The target is the Peptidase A2 domain-containing protein from Dehalococcoidia bacterium, and the binder is an antibody Fv; residues are numbered sequentially along each chain shown.

Target sequence: MIRGYFLPTNQEAPPPYVIGLIDIPEVGVVGMEVRFLIDTGSDRTLIGDIDSDRMARYYSVNAGNLDEGVPSQGIGGIVSTREAQATLQLEDFSTSLKIDILQPIPGQQPTVPSLLGRDVLSHFALFMEDRTSRVLLLEPAEADNLQVA

Starting binder, heavy chain then light chain: VH: EVQLVESGGALVQPGRSLRLSCAASGFTFSDYGMHWVRQAPGKGLEWVSGIRNKSNLAGYADSVKGRFTISRDNAKNSLYLQVNSLRAEDTALYYCVKNNIGGGGGLTGVNLFGYWGQGTLVTVSS VL: DIVMTQFPLSLPVTPGEPASISCRSSQSDYGGQIEAFIDWYLQKPGQSPQLLIYLLSMRASGVPDRFSGSGSGTDFTLKISRVEAEDVGVYYCMQRFYGRTFGQGTRLEIK

Predicted structure:
């Protein structure tokens, strides 16, 4: 069982998060903690520009030297991504994957959070219950033991 | 009960080397990242190094990069720190630290310093 | 590197009174990200450190609800609503967003 949480905000529906450890050996990133927004609408897991800026500033990483990833399109046009081979750990769960790394735009503050996509979420049953503030990623055996009224 | 027992600390001259060891018990060692944190006499805490549970990837504080090497042997439930080219400022109590809170509760996969050993003292003086 | 500065360095308290320990980071956060990665540790006399608060405000297992963490921007606070004799020790904040750095410690003592 992997425990996420809703981030306390003044919003009516706070977003669901899970924290994971990411390793990107080709750029020397080891055990970087990332707060992932759970995003069932994304096919692939993304390091947003907030975390890619942190990588560049404190892990001496220039993601521009990595293989070019699938371009993301947003307000104001196509945004550059890079891809890298990574290892993601969520509690006892670990997987190797190609992650997309969103490049920060020079001169602009980064605003995009990192996203946990279906490439990782598909390993689990996602349980979200706002009334009890529960966000859980359940293994199949744990999901089979749930009682549904 | 989680237990972490450090050994290998000694009084040594500058430029010498030591190997610190930590014997772990009371949890599945291979499921957790491990760290070394040090505390100079009468001073605060300083993270030294960490090692991942499955990939053997390691991170180091800038003050020890190139001189210290962290390693683990999951078959022996043991964590190691090879400390080379010792300097006076490396004088400290070195704690073995288990990542995360508890054996399966809370937020595993984060760099929390959940359980600490008693420490092993390294003294570097001429 | 990020420097974490604690205030006060020494805090004498009468049992039953509240206590407040401040921690300030040298680097501003981006959109509140650093505040999500603030932890607090307690080192009781003659003991190893123990985790008290993680992720800014989450109490570790077995930690009484008289302990609370809060903060925003670069300023973070640990509060004890009523100090007890077993609360004596050195309190350390730690950030783990930009590497891993501890504050210099705050010694809480009984008057």

Structures and binding effects alike are predictions, the latter made by scoring model-generated interfaces; nothing here is measured.

## Variant 1: heavy-chain D31R and light-chain Y98F

The first template is the starting design. In CDR-H1, heavy-chain Asp31 makes only marginal contact with target Gln89. In CDR-L3, light-chain Tyr98 lies against target Arg54 and Tyr58. The mutations are D31R and Y98F.

Following D31R and Y98F, predicted binding to the target is essentially unaltered, so the template stays as it is. Arg31 forms a salt bridge with target Asp92, and Phe98 keeps both of Tyr98's contacts. The hydroxyl of Tyr98 therefore seems dispensable, while the new salt bridge brings no visible gain.

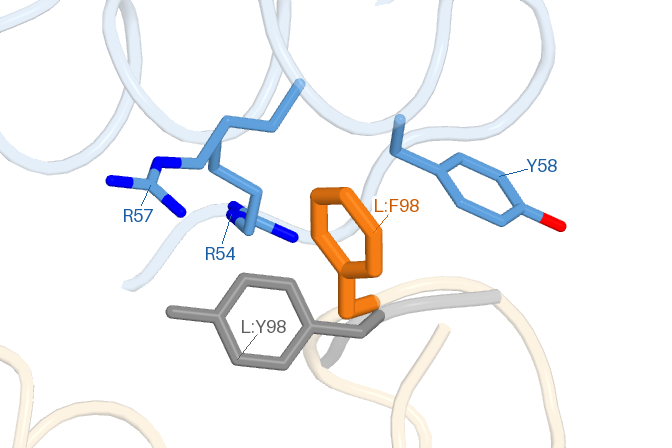
Light-chain Y98F beside target Arg54, Arg57 and Tyr58, with the old side chain gray, the new one orange and target residues blue. In every panel, a dashed line is a polar contact in that particular model; the discussion ignores those that don't recur across predictions.

## Variant 2: heavy-chain R52H and N111I

Heavy-chain Arg52, in CDR-H2, forms a salt bridge with target Asp23, hydrogen-bonds to Gln89 and touches Leu21. Heavy-chain Asn111, in CDR-H3, hydrogen-bonds through its side chain to the backbone of target Gly31 and through its own backbone to Glu33. The mutations are R52H and N111I.

For R52H with N111I, the predicted binding call is unchanged relative to the template, which is kept. His52 retains a hydrogen bond to Asp23 but loses the salt bridge. Ile111 keeps the backbone bond to Glu33 and gains contact with Leu21, a greasy neighbor that suits it. One change may offset the other, but the pair cannot show this.

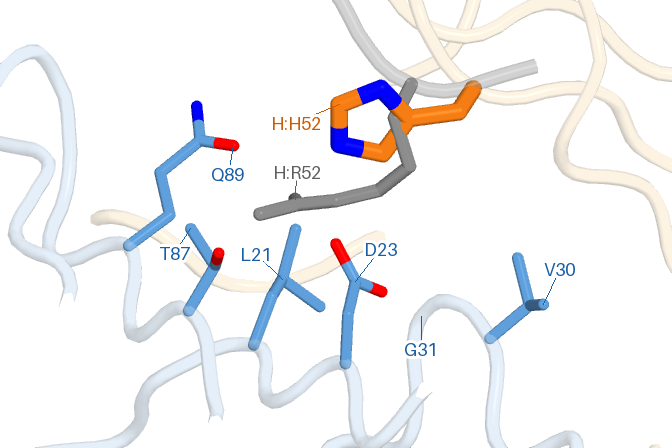
Heavy-chain R52H among target Leu21, Asp23, Val30, Gly31, Thr87 and Gln89.

## Variant 3: heavy-chain G106I and light-chain Y98R

Heavy-chain Gly106, in CDR-H3, sits at the edge of target Arg3 and Glu91 with little contact. Light-chain Tyr98 again rests on target Arg54 and Tyr58. The mutations are G106I, which adds a bulky side chain, and Y98R, which adds a positive charge.

Together, G106I and Y98R render the binder less potent at binding the target, by prediction, and the template is retained. The modelled interface is too uncertain to yield contacts for either new residue. Arg98 would bring positive charge toward a patch that already holds Arg54 and Arg57, a plausible but unproven cause.

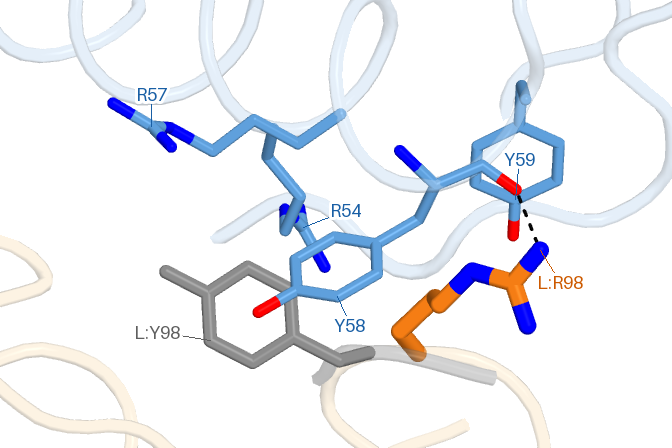
Light-chain Y98R near target Arg54, Arg57, Tyr58 and Tyr59.

## Variant 4: light-chain Y98R and G99S

Y98R appears again, now with its CDR-L3 neighbor changed by G99S. In the template, light-chain Tyr98 covers target Arg54 and Tyr58, while Gly99 scarcely meets Tyr59.

Following Y98R and G99S, this binder is expected to bind the target less tightly, and the template remains. Arg98 now sits close to target Arg57, and like charges repel. Ser99 gains contact with Tyr58, but light-chain Tyr30 loses its hydrogen bond to Arg57. Y98R is common to this variant and the previous one, which makes it a suspect, though neither isolates it.

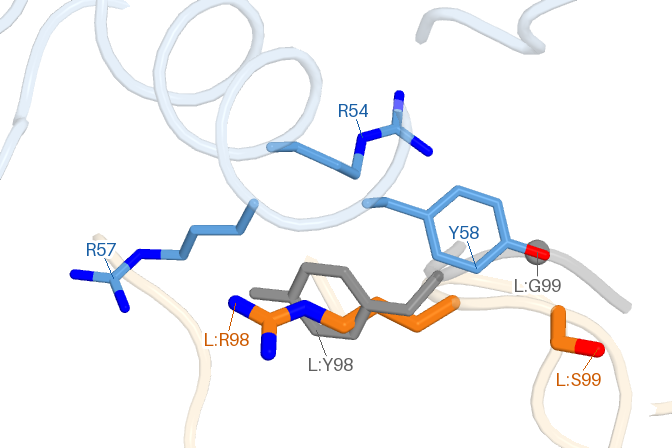
Light-chain Y98R and G99S beside target Arg54, Arg57 and Tyr58.

## Variant 5: heavy-chain V110A and light-chain Y98S

Heavy-chain Val110, in CDR-H3, touches target Ile19 and Glu33; light-chain Tyr98 touches Arg54 and Tyr58. Both side chains shrink, through V110A and Y98S.

Following V110A and Y98S, predicted binding to the target is about the same, and the template does not change. Ala110 keeps Ile19 but drops Glu33, Ser98 keeps Tyr58 but drops Arg54, and heavy-chain Asn111 loses its hydrogen bond to the Gly31 backbone. At position 98, then, small and neutral looks tolerable where positive does not.

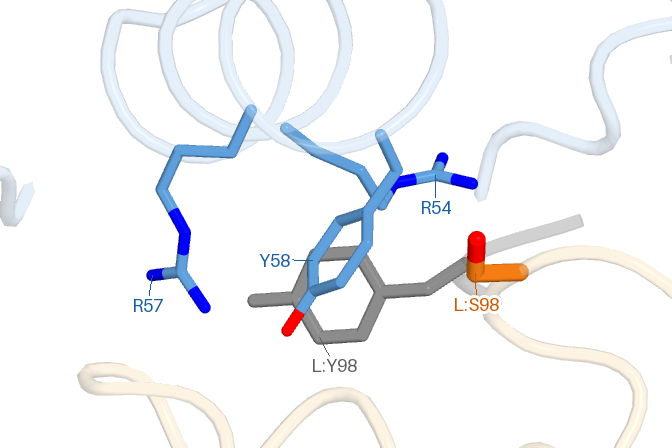
Light-chain Y98S facing target Arg54, Arg57 and Tyr58.

## Variant 6: heavy-chain N111L and light-chain R96K

Heavy-chain Asn111 hydrogen-bonds to target Gly31 and Glu33, as before. Light-chain Arg96, in CDR-L3, forms a salt bridge with the same Glu33. The mutations are N111L and R96K, the second of which preserves the positive charge.

For N111L with R96K, the predicted binding call is weakened relative to the template, which is kept. The model places neither new side chain reliably, so there are no contacts to explain the loss. Leu111 gives up the polar side chain of asparagine, but whether that matters here is open.

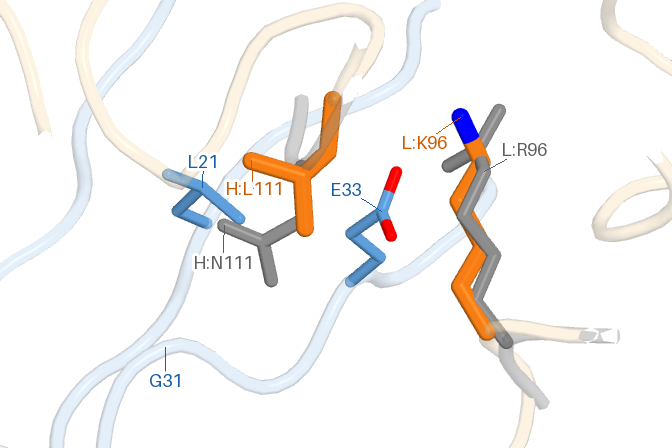
Heavy-chain N111L and light-chain R96K near target Leu21, Gly31 and Glu33, with the variant laid onto the earlier design's pose.

## Variant 7: heavy-chain N111I and light-chain M58R

N111I returns, replacing the asparagine that bonds to target Gly31 and Glu33. Its partner is M58R in CDR-L2, where light-chain Met58 has no steady contact with the target.

Together, N111I and M58R render the binder more potent at binding the target, by prediction. Both mutations are carried forward in a new template. Ile111 keeps its backbone hydrogen bond to Glu33 and rests against Leu21 and Glu33, while Arg58 reaches Tyr5. Burying a greasy side chain beside Leu21 may help, but the gain belongs to the pair.

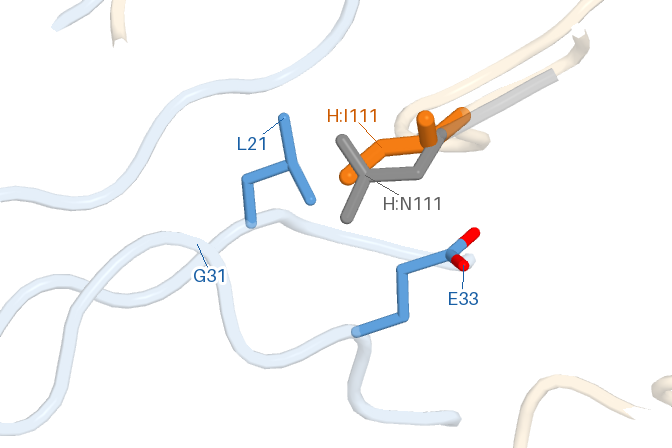
Heavy-chain N111I beside target Leu21, Gly31 and Glu33.

## Variant 8: heavy-chain T108G and light-chain F97Y

In the new template, heavy-chain Thr108 of CDR-H3 hydrogen-bonds through its side chain to the backbone of target Arg3, touches Val18, and bonds through its own backbone to Glu91. Light-chain Phe97, in CDR-L3, lies on Arg54 and bonds to it through its backbone. The mutations are T108G and F97Y.

Following T108G and F97Y, this binder is predicted to bind the target much more tightly, and both mutations join the template. Gly108 makes backbone hydrogen bonds with Glu91, one of them backbone to backbone, and neighboring Gly106 gains another with Arg3. Without a side chain, position 108 may let the loop sit closer to the target. Tyr97 keeps the contacts of Phe97, so its share is unclear.

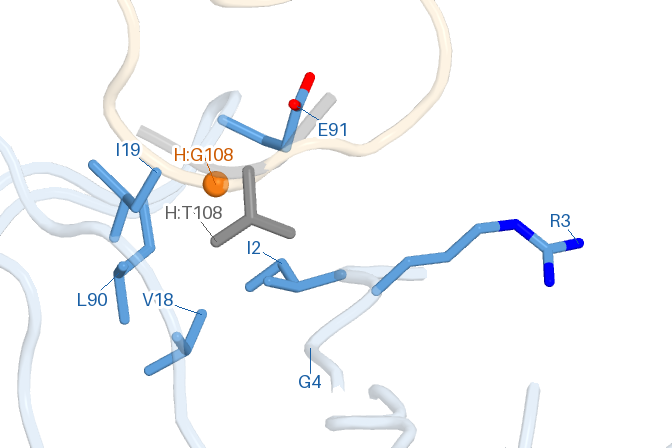
Heavy-chain T108G near target Ile2, Arg3, Gly4, Val18, Ile19, Leu90 and Glu91.

## Variant 9: heavy-chain R52Y and light-chain G99V

Heavy-chain Arg52 holds its salt bridge with target Asp23 and its hydrogen bond to Gln89, and touches Leu21 and Val30. Light-chain Gly99 only grazes Tyr58. The mutations are R52Y and G99V.

Following R52Y and G99V, predicted binding to the target is greatly reduced, so the template stands. Tyr52 meets only Gly31, and Val99 has no steady contact. Light-chain Tyr97 and Tyr98 gain contacts with Tyr58, without evident compensation. Losing the positive charge opposite Asp23 is the likeliest contributor.

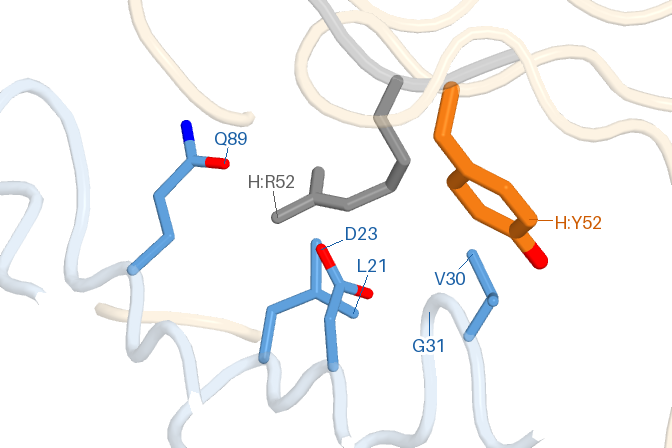
Heavy-chain R52Y among target Leu21, Asp23, Val30, Gly31 and Gln89.

## Variant 10: heavy-chain G109V and light-chain Y30D

Heavy-chain Gly109, in CDR-H3, pairs backbone to backbone with target Ile19. Light-chain Tyr30, in CDR-L1, covers Ile50, Gln109 and Pro110 and hydrogen-bonds to Arg57. The mutations are G109V and Y30D.

For G109V with Y30D, the predicted binding call is far weaker relative to the template, which is retained. Val109 keeps the Ile19 bond and touches Leu21, Gln89, Leu90 and Glu91, yet bonds from its loop neighbors to Arg3 and Glu91 are lost or rearranged. Asp30 loses Tyr30's contacts and lies near Asp53, where like charges should repel.

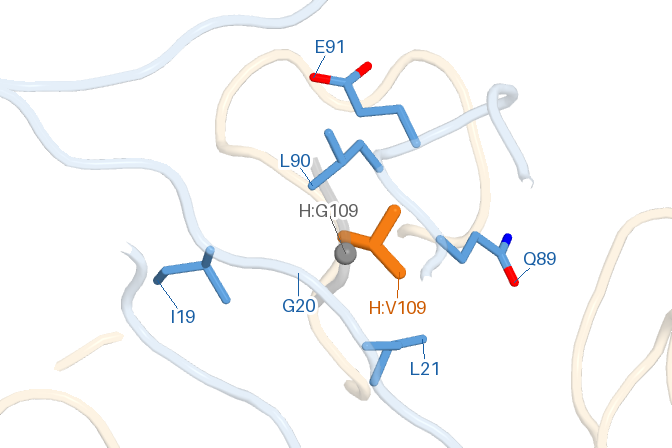
Heavy-chain G109V near target Ile19, Gly20, Leu21, Gln89, Leu90 and Glu91.

## Variant 11: heavy-chain G106K and G108F

Two CDR-H3 glycines change at once. Heavy-chain Gly106 pairs with the backbone of target Arg3, and Gly108 bonds through its backbone to Glu91. The mutations are G106K and G108F.

Together, G106K and G108F render the binder much less potent at binding the target, by prediction, and the template is unchanged. Phe108 lies against Glu91 and Asp92, and Lys106 hardly meets Glu91. The backbone bonds at both positions vanish, as does the one from Gly109 to Ile19. Added bulk probably disturbs the loop.

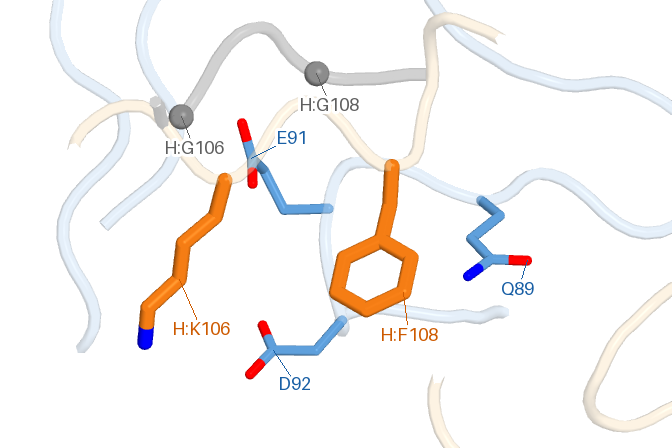
Heavy-chain G108F and G106K near target Gln89, Glu91 and Asp92, with the old binder laid onto the new pose.

## Variant 12: heavy-chain G104R and light-chain R96K

Heavy-chain Gly104, in CDR-H3, has no steady contact with the target. Light-chain Arg96 forms its salt bridge with target Glu33. The mutations are G104R and R96K.

Following G104R and R96K, this binder is predicted to bind the target about as tightly as the template, which is kept. Arg104 also finds no steady contact, and Lys96 preserves the salt bridge. Light-chain Gln33 loses its touch on Ile50. Positive charge appears to be what position 96 needs.

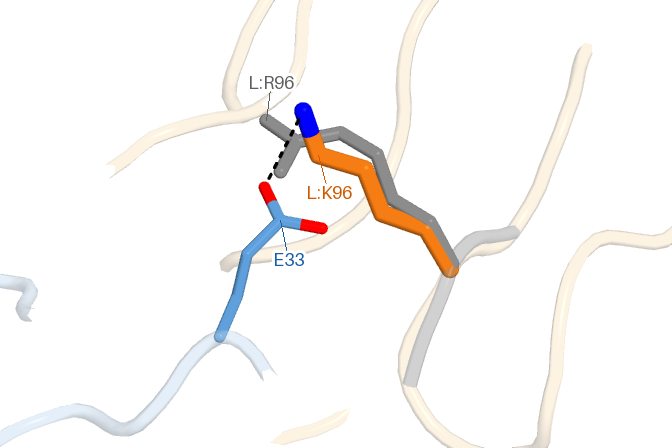
Light-chain R96K facing target Glu33.

## Variant 13: heavy-chain G108S and light-chain Y97F

Heavy-chain Gly108 bonds through its backbone to target Glu91; light-chain Tyr97 lies on Arg54 and bonds to it through its backbone. The mutations are G108S, a small addition, and Y97F, which removes a hydroxyl.

Following G108S and Y97F, predicted binding to the target is greatly reduced, and the template stays. Ser108 touches Leu90 and Glu91 but loses the backbone bonds, and Gly109 loses its bond with Ile19. Phe97 keeps every contact listed for Tyr97. The visible damage is thus in the heavy-chain loop, though a role for the lost hydroxyl cannot be excluded.

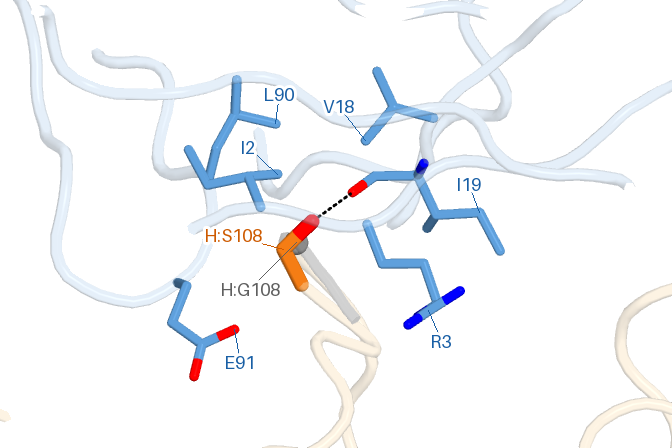
Heavy-chain G108S near target Ile2, Arg3, Val18, Ile19, Leu90 and Glu91.

## Variant 14: heavy-chain G104S and G108T

Heavy-chain Gly104 has no steady contact, while Gly108 bonds to target Glu91. The mutations are G104S and G108T, the latter restoring the starting residue.

For G104S with G108T, the predicted binding call is weakened relative to the template, which remains. Thr108 touches Glu91 without the backbone bonds, and those from Gly106, Leu107 and Gly109 also disappear. Ser104 adds almost nothing. The pattern again fits a loop that has little room for a side chain at 108.

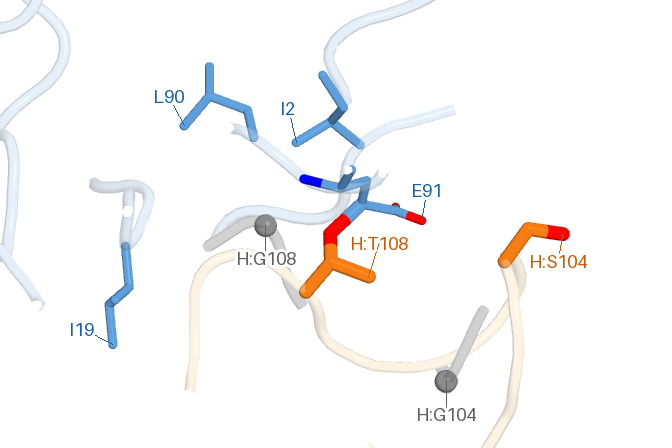
Heavy-chain G108T and G104S near target Ile2, Ile19, Leu90 and Glu91.

## Variant 15: heavy-chain L57A and I111F

Heavy-chain Leu57, in CDR-H2, covers target Asp23, Pro25 and Val30. Heavy-chain Ile111 touches Leu21 and Glu33 and bonds to Glu33 through its backbone. The mutations are L57A and I111F.

Together, L57A and I111F render the binder less potent at binding the target, by prediction, so the template holds. Ala57 reaches only Val30. Phe111 touches more residues, including Ile19, Gly20 and Gln89, but its backbone bond is gone, the whole pose shifts, and bonds from Gly106 and Leu107 are lost. Phenylalanine may simply be too large here.

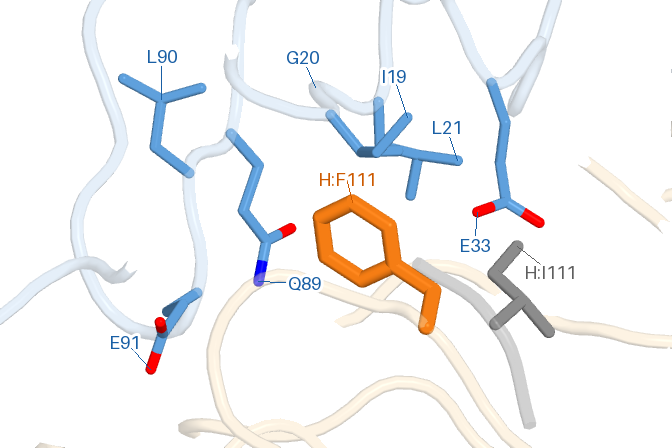
Heavy-chain I111F among target Ile19, Gly20, Leu21, Glu33, Gln89, Leu90 and Glu91.

## Variant 16: heavy-chain L57E and G108N

Heavy-chain Leu57 again covers target Asp23, Pro25 and Val30, and Gly108 bonds to Glu91. The mutations are L57E and G108N.

Following L57E and G108N, this binder is predicted to bind the target far less tightly, and the template is kept. Asn108 retains the backbone bonds to Glu91, although Gly106 loses its bond with Arg3. Glu57 still touches Pro25 and Val30 but not Asp23. A negative charge near that aspartate is a likely penalty.

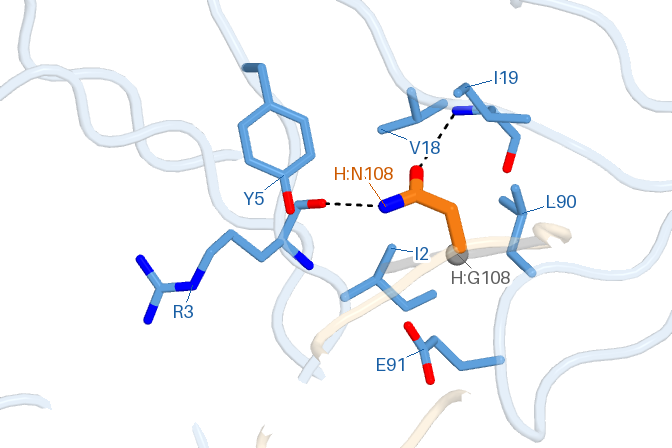
Heavy-chain G108N near target Ile2, Arg3, Tyr5, Val18, Ile19, Leu90 and Glu91.

## Variant 17: heavy-chain L57F and G109S

Heavy-chain Leu57 holds the same three target residues, and Gly109 pairs with the backbone of Ile19. The mutations are L57F and G109S.

Following L57F and G109S, predicted binding to the target is reduced, and the template is not replaced. Phe57 touches only Val30. Ser109 bonds to the Ile19 backbone through its side chain instead, and backbone pairing from Gly106 to Arg3 and from Gly108 to Glu91 is lost. Either change could contribute.

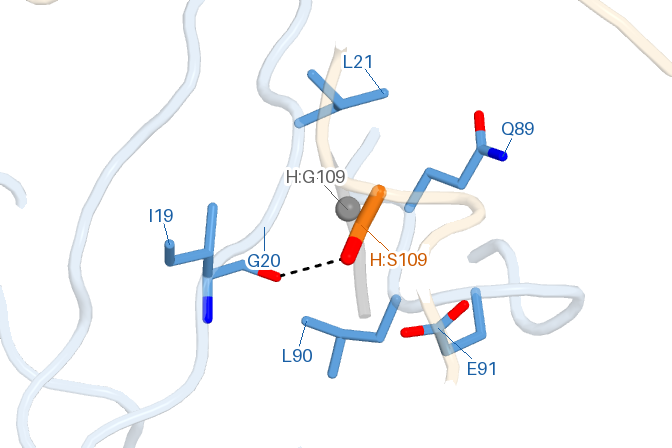
Heavy-chain G109S near target Ile19, Gly20, Leu21, Gln89, Leu90 and Glu91.

## The overall best design

The best design is the template set by variant 8, carrying heavy-chain T108G and N111I with light-chain M58R and F97Y. It is predicted to bind far more tightly than the starting design.

Final binder, heavy chain then light chain: VH: EVQLVESGGALVQPGRSLRLSCAASGFTFSDYGMHWVRQAPGKGLEWVSGIRNKSNLAGYADSVKGRFTISRDNAKNSLYLQVNSLRAEDTALYYCVKNNIGGGGGLGGVILFGYWGQGTLVTVSS VL: DIVMTQFPLSLPVTPGEPASISCRSSQSDYGGQIEAFIDWYLQKPGQSPQLLIYLLSRRASGVPDRFSGSGSGTDFTLKISRVEAEDVGVYYCMQRYYGRTFGQGTRLEIK

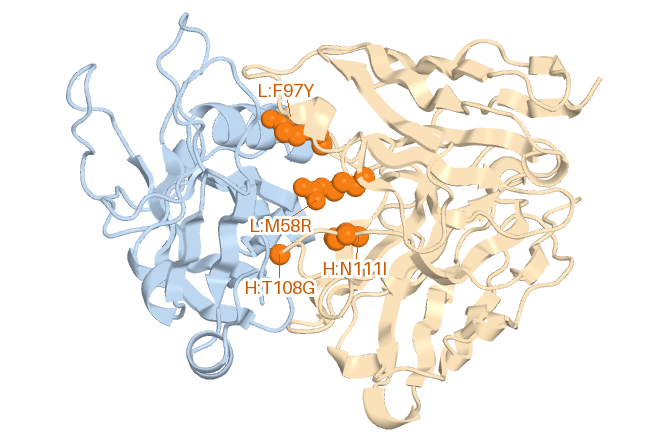
The whole final complex, with the target pale blue, the binder pale orange and the side chains that differ from the start shown as orange spheres.

## What this target wants from a binder

The predictions favor a glycine-rich CDR-H3 whose backbone pairs with the target. Heavy-chain Gly106, Gly108 and Gly109 bond with target Arg3, Glu91 and Ile19, and every variant that adds a side chain at any of them scores worse, though always alongside another mutation. Position 111 favors isoleucine beside target Leu21; the variants with leucine or phenylalanine fare worse, also in pairs.

In CDR-H2, the predictions favor arginine at heavy-chain 52, opposite target Asp23. Histidine is tolerated in one pair, while tyrosine accompanies a large loss. Leucine suits position 57, against Asp23, Pro25 and Val30: alanine, glutamate and phenylalanine all appear in weaker pairs.

On the light chain, position 96 needs a positive charge for target Glu33, and lysine can serve, although one pair containing it is weaker. Tyr30 is best kept near Arg57, and an acid there risks repulsion from Asp53. Position 98 accepts tyrosine, phenylalanine or serine, but arginine looks unwise beside Arg57. Tyr97 and Arg58 belong to improved pairs, yet their own contributions remain unresolved. Above all, avoid bulk in the CDR-H3 glycines and a charge that matches its target neighbor.